Engineer: The target is a DUF4920 domain-containing protein from Bacteroidota, possibly just one domain of it: MKKSLFLCFAVAVFASCGDAKKENADPTKPEAPKVDTTLSYFGDTISTDGAVPVAEVMGKMRGLDSLAMKVTGTINGVCQKKGCWMEMDLGNEQSMRVTFKDYAFFVPKDASGKTVYIDGFAYLDTTSVAELRHYAEDAGESKAEIEKITEPEIELSFEARGVIIKK

The starting minibinder is: VLFKFLNAEFLRILRKFRRYFRYFQKKYKKKVKGLPKKKKRRMLRRYYKQMFKRFAKRLKGSPNFKKYYKKLRKYFRKERPV

Backbone model:
């Protein structure tokens, strides 16, 4: 007879305000850190140590749906509304979308071109052929155009708990 | 804001919405290319609203529809460019 274990905890995810208290980003007085004044810190406290170049992320994924990692590269776009996402340059006119854990923090809207370090989870987001065809139907595309959709779309994304931007 | 606990079902819905959103964002960027800034903003606002309404209709079969609709709408308001 198998017994089901109940999860003692649900995943605690907070959007936008207030619940970073359990994280390092408490509004209490900061510890006296060894601050590099050429760096700006956002979200959880992280270091630059052991960061993987963003161009290597896809290769390190190797069949995984997600992978915890620290990544470095160049910012090539920031959300101009609130700075609630950014894009990192993958090369070859491709970008990795970076979102922030629980939308608990933002990055400066003028950060494009700067070197960045992010810590969190890289993940692959696959849109199947069936999903793409359904989206094309919703877009009002013809049956002939829908039938041309034969391959899935795969997008590399990242959810960051902490960000460092070089000034 | 009170999104302390997300269940596996809502996380699946959110991932589906992100895919849907990205697909239509690409389409809308093409549709408004070359338009004056003020007209571009107006059209995009309408397009994203219509896109959200279409996606949200797909939730109506869920016993948790009202709960997921509220959470998804808050997410959408943060993600949309306009």
């Amino acid at each position: 007879m198998k017994k089901s274990l109940f999860l003692c905890f649900a995943v605690a995810v907070f959007a936008s305000c207030g619940d970073a208290k359990k994280e390092n980003a408490d509004p209490t007085k900061p510890e006296a850190p060894k601050v590099d004044t050429t760096l700006s810190y956002f979200g959880d406290t992280i270091s630059t140590d052991g960061a993987v170049p963003v161009a290597e992320v896809m290769g390190k994924m190797r069949g995984l749906d997600s992978l915890a990692m620290k990544v470095t590269g160049t910012i090539n776009g920031v959300c101009q509304k609130k700075g609630c996402w950014m894009e990192m340059d993958l090369g070859n006119e491709q970008s990795m979308r970076v979102t922030f854990k629980d939308y608990a923090f933002f990055v400066p809207k003028d950060a494009s071109g700067k070197t960045v370090y992010i810590d969190g989870f890289a993940y692959l987001d696959t849109t199947s052929v069936a999903e793409l065809r359904h989206y094309a139907e919703d877009a009002g595309e013809s049956k002939a155009e829908i039938e041309k959709i034969t391959e899935p779309e795969i997008e590399l994304s990242f959810e960051a708990r902490g960000v460092i931007i070089k000034k | 804001v009170l999104f302390k606990f997300l269940n596996a079902e809502f996380l699946r819905i959110l991932r589906k919405f992100r895919r849907y959103f990205r697909y239509f964002q690409k389409k809308y960027k093409k549709k408004v290319k070359g338009l004056p800034k003020k007209k571009k903003r107006r059209m995009l606002r309408r397009y994203y609203k219509q896109m959200f309404k279409r996606f949200a209709k797909r939730l109506k079969g869920s016993p948790n529809f009202k709960k997921y609709y509220k959470k998804l709408r808050k997410y959408f308001r943060k993600e949309r460019p306009v």

Analyst: All structures and binding effects here are predicted by computation; none is measured.

Engineer: The first variant makes two swaps in the binder's helix 1, R22->L and Y23->F. R22 forms salt bridges with target D125 and E155, while Y23 rests against target L132, Y135 and A136. What happens?

Analyst: Predicted affinity decreases, so the starting design stays the incumbent. The pose shifts, and F23 keeps the tyrosine's partners, but L22 only grazes target R97 and E155. Losing a positive charge beside acidic residues is the likely cost, though the swaps aren't separated.

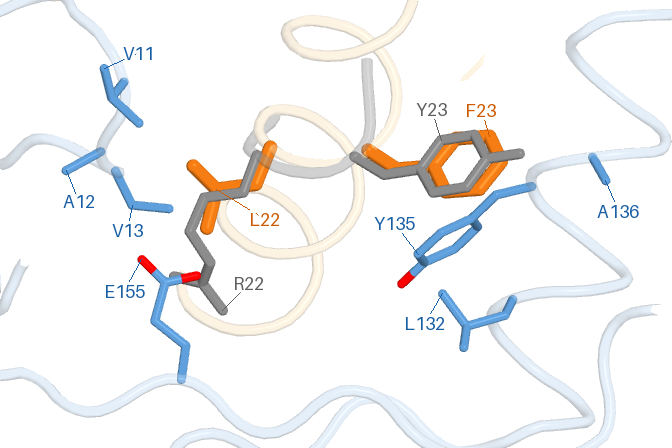
R22->L and Y23->F near target L132, Y135, A136 and E155, with old side chains gray, new ones orange and target residues blue. Dashes in these pictures mark polar contacts in a single prediction; some don't hold up in repeat predictions, and the text doesn't count them.

Engineer: What about F5->M with Y20->L? Loop residue F5 has no stable contact, while Y20 in helix 1 lies against target Y135 and D138, hydrogen bonding to the latter.

Analyst: This variant is far less likely to bind, by the model, and no reliable pose emerges. Leucine has neither an aromatic ring nor a hydroxyl, which may explain it, but F5->M could contribute.

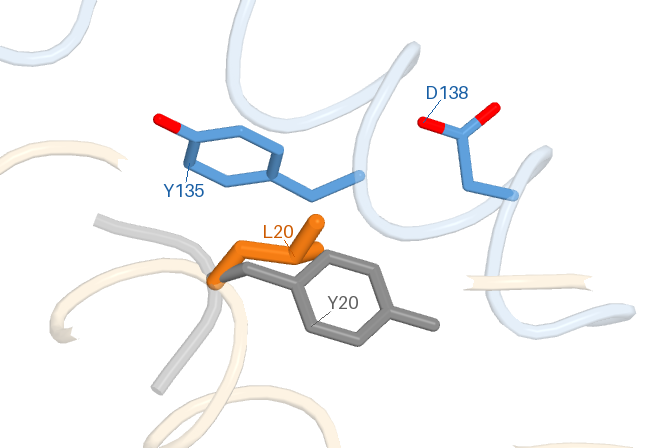
Y20->L with target Y135 and D138.

Engineer: Next come F24->Q and P81->R. F24 in helix 1 sits against target Y135, D138 and A139, and loop residue P81 just brushes target K81.

Analyst: The pair is expected to hurt badly, and the binder can't be placed with confidence. Glutamine may cover that patch poorly, and arginine could repel the target's lysine.

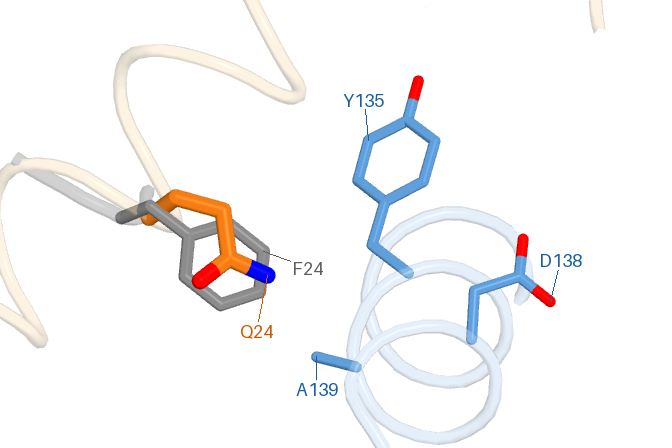
F24->Q with target Y135, D138 and A139.

Engineer: And R19->M with R22->N? R19, also in helix 1, bridges to target D125 and E131, hydrogen bonds to the T126 backbone and leans on T127 and Y135. R22 pairs with D125 and E155.

Analyst: Predicted affinity decreases sharply, with no trustworthy pose. Both replacements are neutral, so the target's acidic cluster probably loses its charge partners.

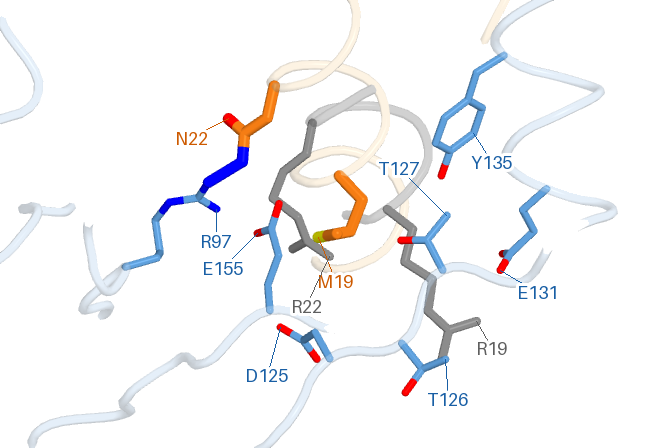
R19->M and R22->N with target D125, T126, T127, E131, Y135 and E155.

Engineer: How about F3->A and Y20->I? Loop residue F3 makes no lasting contact, and Y20 is the tyrosine on target Y135 and D138.

Analyst: By the model, binding becomes much less likely, and the pose is uncertain. Isoleucine, like leucine, cannot hydrogen bond to D138 through its side chain. The parallel suggests that grease alone can't replace Y20, although each variant carries another swap.

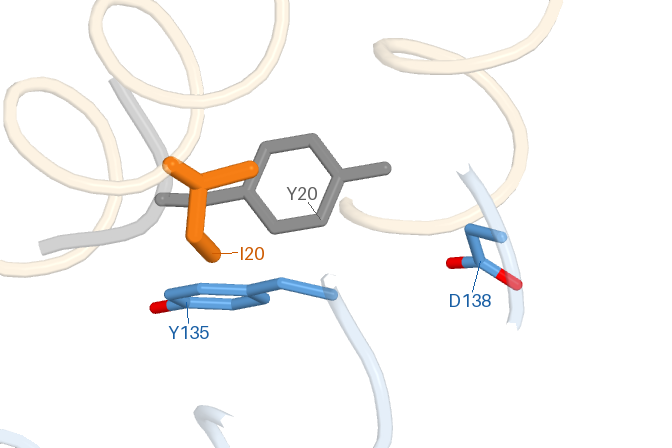
Y20->I with target Y135 and D138.

Engineer: Then there is F3->Y with K26->E. F3 has no steady partner, and K26 in helix 1 forms a salt bridge with target E153.

Analyst: This is expected to hurt. Neither new residue holds a contact, and in the shifted pose binder Y75 stops packing on target Y103. The charge reversal is the likelier cause, since it turns attraction to E153 into repulsion.

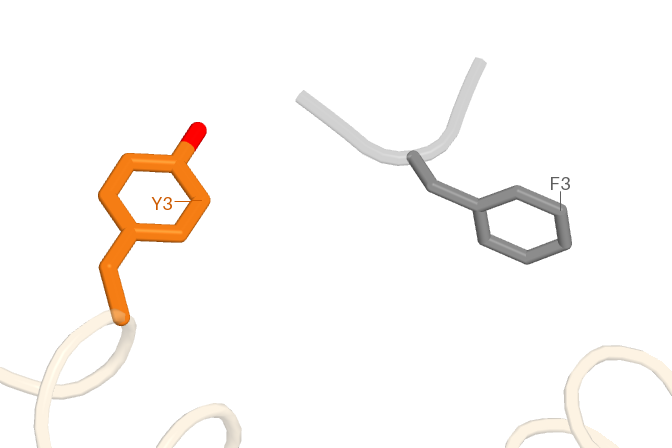
F3->Y, with the old binder overlaid on the new pose and no target residue near enough to draw.

Engineer: What do L6->F and K78->R do? Loop residue L6 has no regular contact, and K78 in helix 3 lies against target Y103.

Analyst: Predicted affinity is essentially unchanged, so neither is kept. F6 finds no partner, while R78 packs against target Y103 and F106 and hydrogen bonds to the Y103 backbone. Extra contacts need not mean a better prediction.

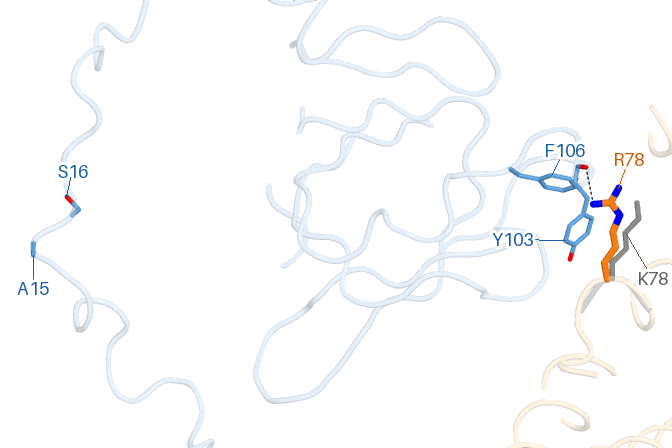
K78->R with target Y103 and F106.

Engineer: Consider Y23->W with F24->M. Y23 covers target L132, Y135 and A136, and F24 covers Y135, D138 and A139.

Analyst: The model finds this about as likely to bind as the incumbent, which stays. Both replacements keep those partners, suggesting that other large, mostly nonpolar side chains can fit. As the pose shifts, binder K31 gains a hydrogen bond to the target's A139 backbone, while R19 loses its packing on T127 and Y135.

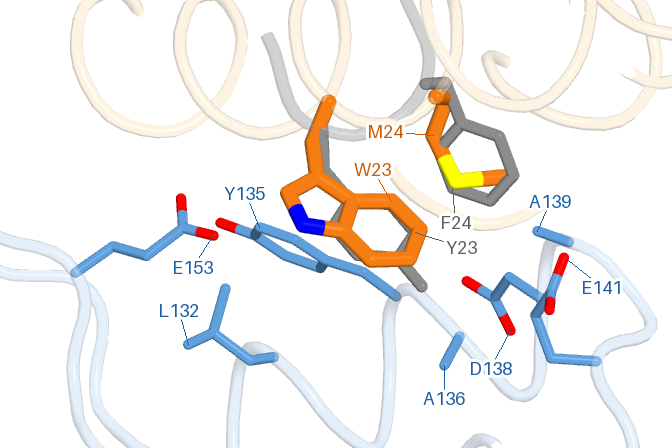
Y23->W and F24->M with target L132, Y135, A136, D138 and A139.

Engineer: What about Y23->K and R80->K? Y23 lies on that same target helix, and loop residue R80 sits near the like charge of target K81.

Analyst: They are expected to make little difference, and aren't adopted. The binder takes a different pose, with K23 bridging to target E153 and K80 holding no contact. The salt bridge may offset the lost packing, but in a changed pose that is uncertain.

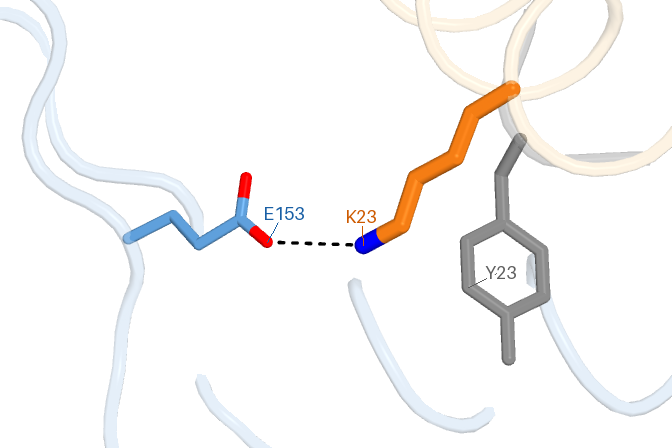
Y23->K with target E153, the old binder overlaid on the new pose.

Engineer: Now R15->E and R19->Q, both in helix 1. R15 skims target Y123 and D125, while R19 has its salt bridges to D125 and E131.

Analyst: Here predicted affinity decreases. Q19 still reaches the target's T126 backbone and Y135 but forms no salt bridge, and E15 puts negative charge near D125. Binder K16 picks up target E131 and binder E79 meets W85, apparently without making up the loss.

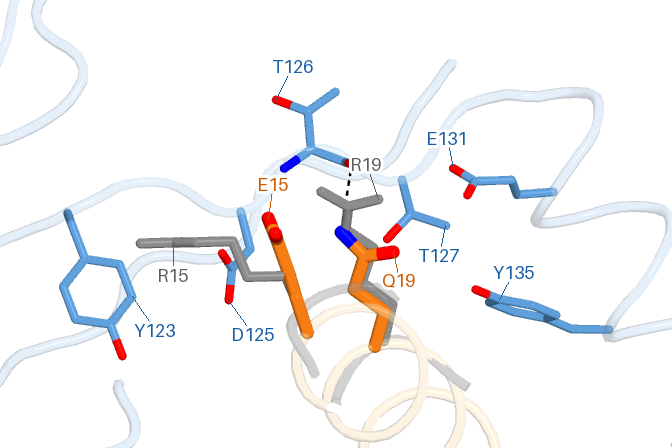
R15->E and R19->Q with target Y123, D125, T126, E131 and Y135.

Engineer: And R15->H with R54->K? R15 only brushes target Y123 and D125, as R54 in helix 2 does D138.

Analyst: Predicted affinity holds level, and the incumbent stands. H15 remains just as marginal, while K54 packs against target D138 and hydrogen bonds to its backbone. Both positions seem to tolerate these swaps, perhaps because they lie at the rim.

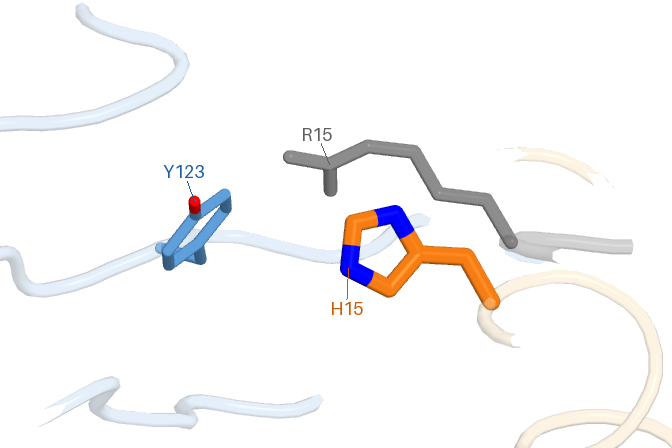
R15->H with target Y123.

Engineer: What happens with L6->F and K78->M? L6 has no settled contact, and K78 rests on target Y103.

Analyst: Predicted affinity increases, and this becomes the incumbent, carrying both swaps. The pose shifts and M78 packs against target K82 and C84, while F6 still has no partner. The earlier L6->F variant differed only in having arginine at 78, which points to methionine. An uncharged, flexible chain plausibly sits better beside the target's lysines.

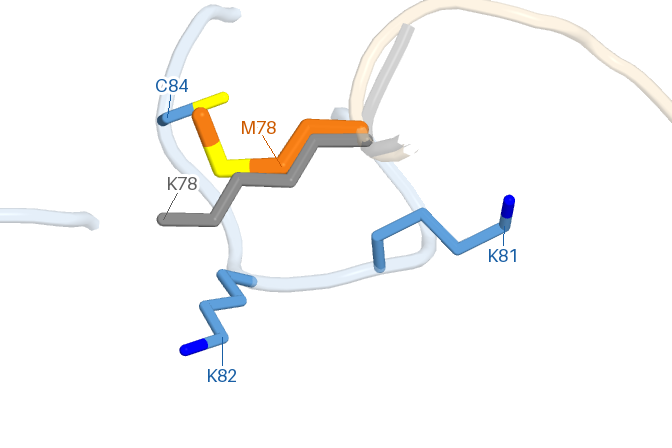
K78->M with target K81, K82 and C84, the old binder overlaid on the new pose.

Engineer: On that incumbent, how do L2->F and F24->L fare? Loop residue L2 has no stable contact, and F24 lies on target Y135, D138 and A139.

Analyst: The variant is less likely to bind, by the model, and is dropped. F2 finds no partner, and L24 keeps D138 and A139 but loses Y135. The pose shifts, and binder E79 loses a salt bridge to target R97. Leucine may lack the reach of phenylalanine or methionine.

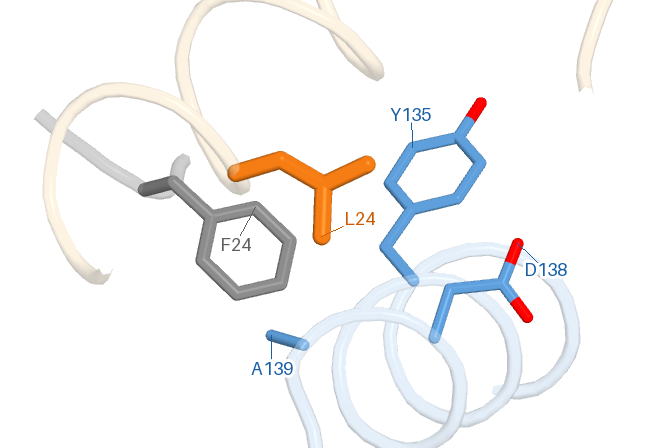
F24->L with target Y135, D138 and A139.

Engineer: What about L2->F with L11->R? Neither L2 nor L11, in helix 1, touches the target consistently.

Analyst: Together they are expected to help, and both join the incumbent. F2 packs against target Y103 and F106, and R11 forms a salt bridge with D102, though binder M78 leaves target K82. Aromatic packing beside a charge pair probably secures this target loop, but neither swap can take sole credit.

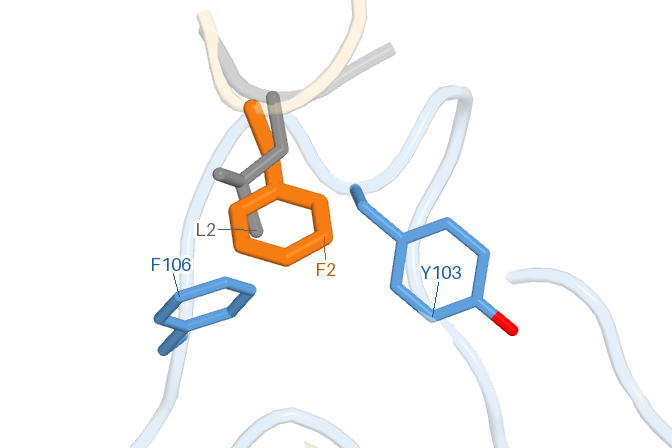
L2->F with target Y103 and F106.

Engineer: Next are F6->S and R22->L. In this incumbent F6 packs on target D102 and Y103, and R22 bridges to D125 and E155.

Analyst: There is a large decrease in predicted affinity, so the incumbent stays. S6 holds no contact and L22 merely grazes target R97. The pose shifts, with binder F3 leaving target Y103 and R11 losing D102. The swaps probably weaken both the loop site and the acidic patch.

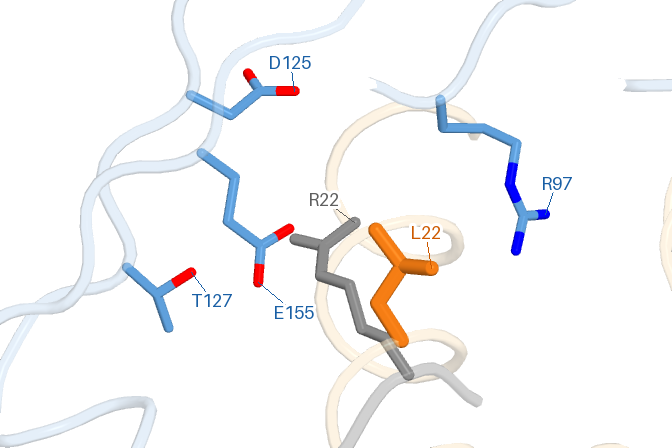
R22->L with target R97, D125, T127 and E155.

Engineer: And Y23->I with F24->H? Y23 packs on target L132, Y135 and A136, and F24 on Y135, D138 and A139.

Analyst: These are expected to hurt a great deal. I23 hardly reaches the target, while H24 packs on Y135 and A139 and hydrogen bonds to the Y135 backbone. In the shifted pose, binder R18 loses target Y123, F3 loses Y103 and R11 trades D102 for E159. A short branched chain and a polar ring probably cover this helix poorly.

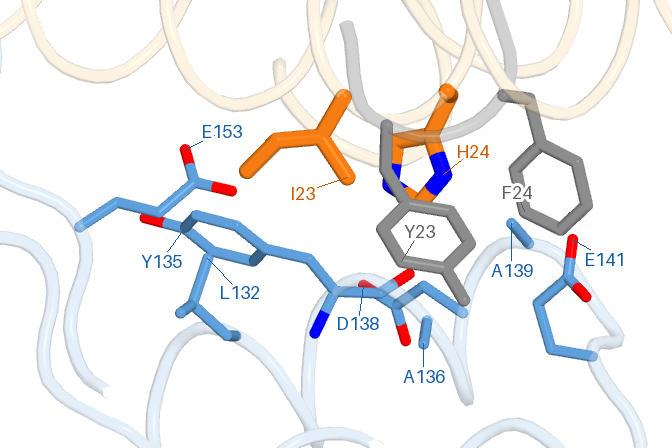
Y23->I and F24->H with target L132, Y135, A136, D138 and A139.

Engineer: Which design comes out best overall?

Analyst: The incumbent with L2->F, L6->F, L11->R and K78->M. Its modelled interface is confident, and its predicted affinity is far higher than the start's. Its sequence is: VFFKFFNAEFRRILRKFRRYFRYFQKKYKKKVKGLPKKKKRRMLRRYYKQMFKRFAKRLKGSPNFKKYYKKLRKYFRMERPV

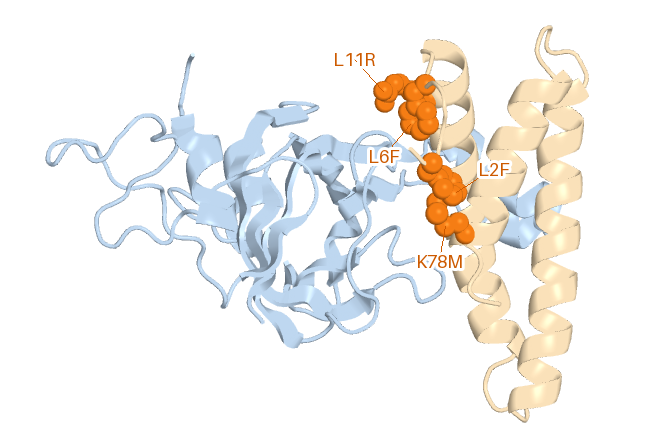
The final complex, with the target pale blue, the binder pale orange and side chains that differ from the start as orange spheres.

Engineer: So what does this target want from a binder?

Analyst: The predictions favor positive charge along helix 1, with binder R19 facing target D125 and E131, R22 facing D125 and E155, and K26 facing E153. They also favor large side chains against the target helix around Y135: tyrosine at 20, whose hydroxyl can reach D138, an aromatic at 23, and phenylalanine or perhaps methionine at 24. Lysine at 23 holds level only in a different pose.

Around target D102, Y103 and F106, they favor phenylalanines at binder positions 2, 3 and 6, arginine at 11 and methionine at 78, which also reaches target C84.

They disfavor neutralizing R19 or R22, acids at 15 or 26, leucine or isoleucine at 20, serine at 6, isoleucine at 23, and glutamine, histidine or leucine at 24. Because every variant pairs its swaps, these preferences for individual positions remain inferences.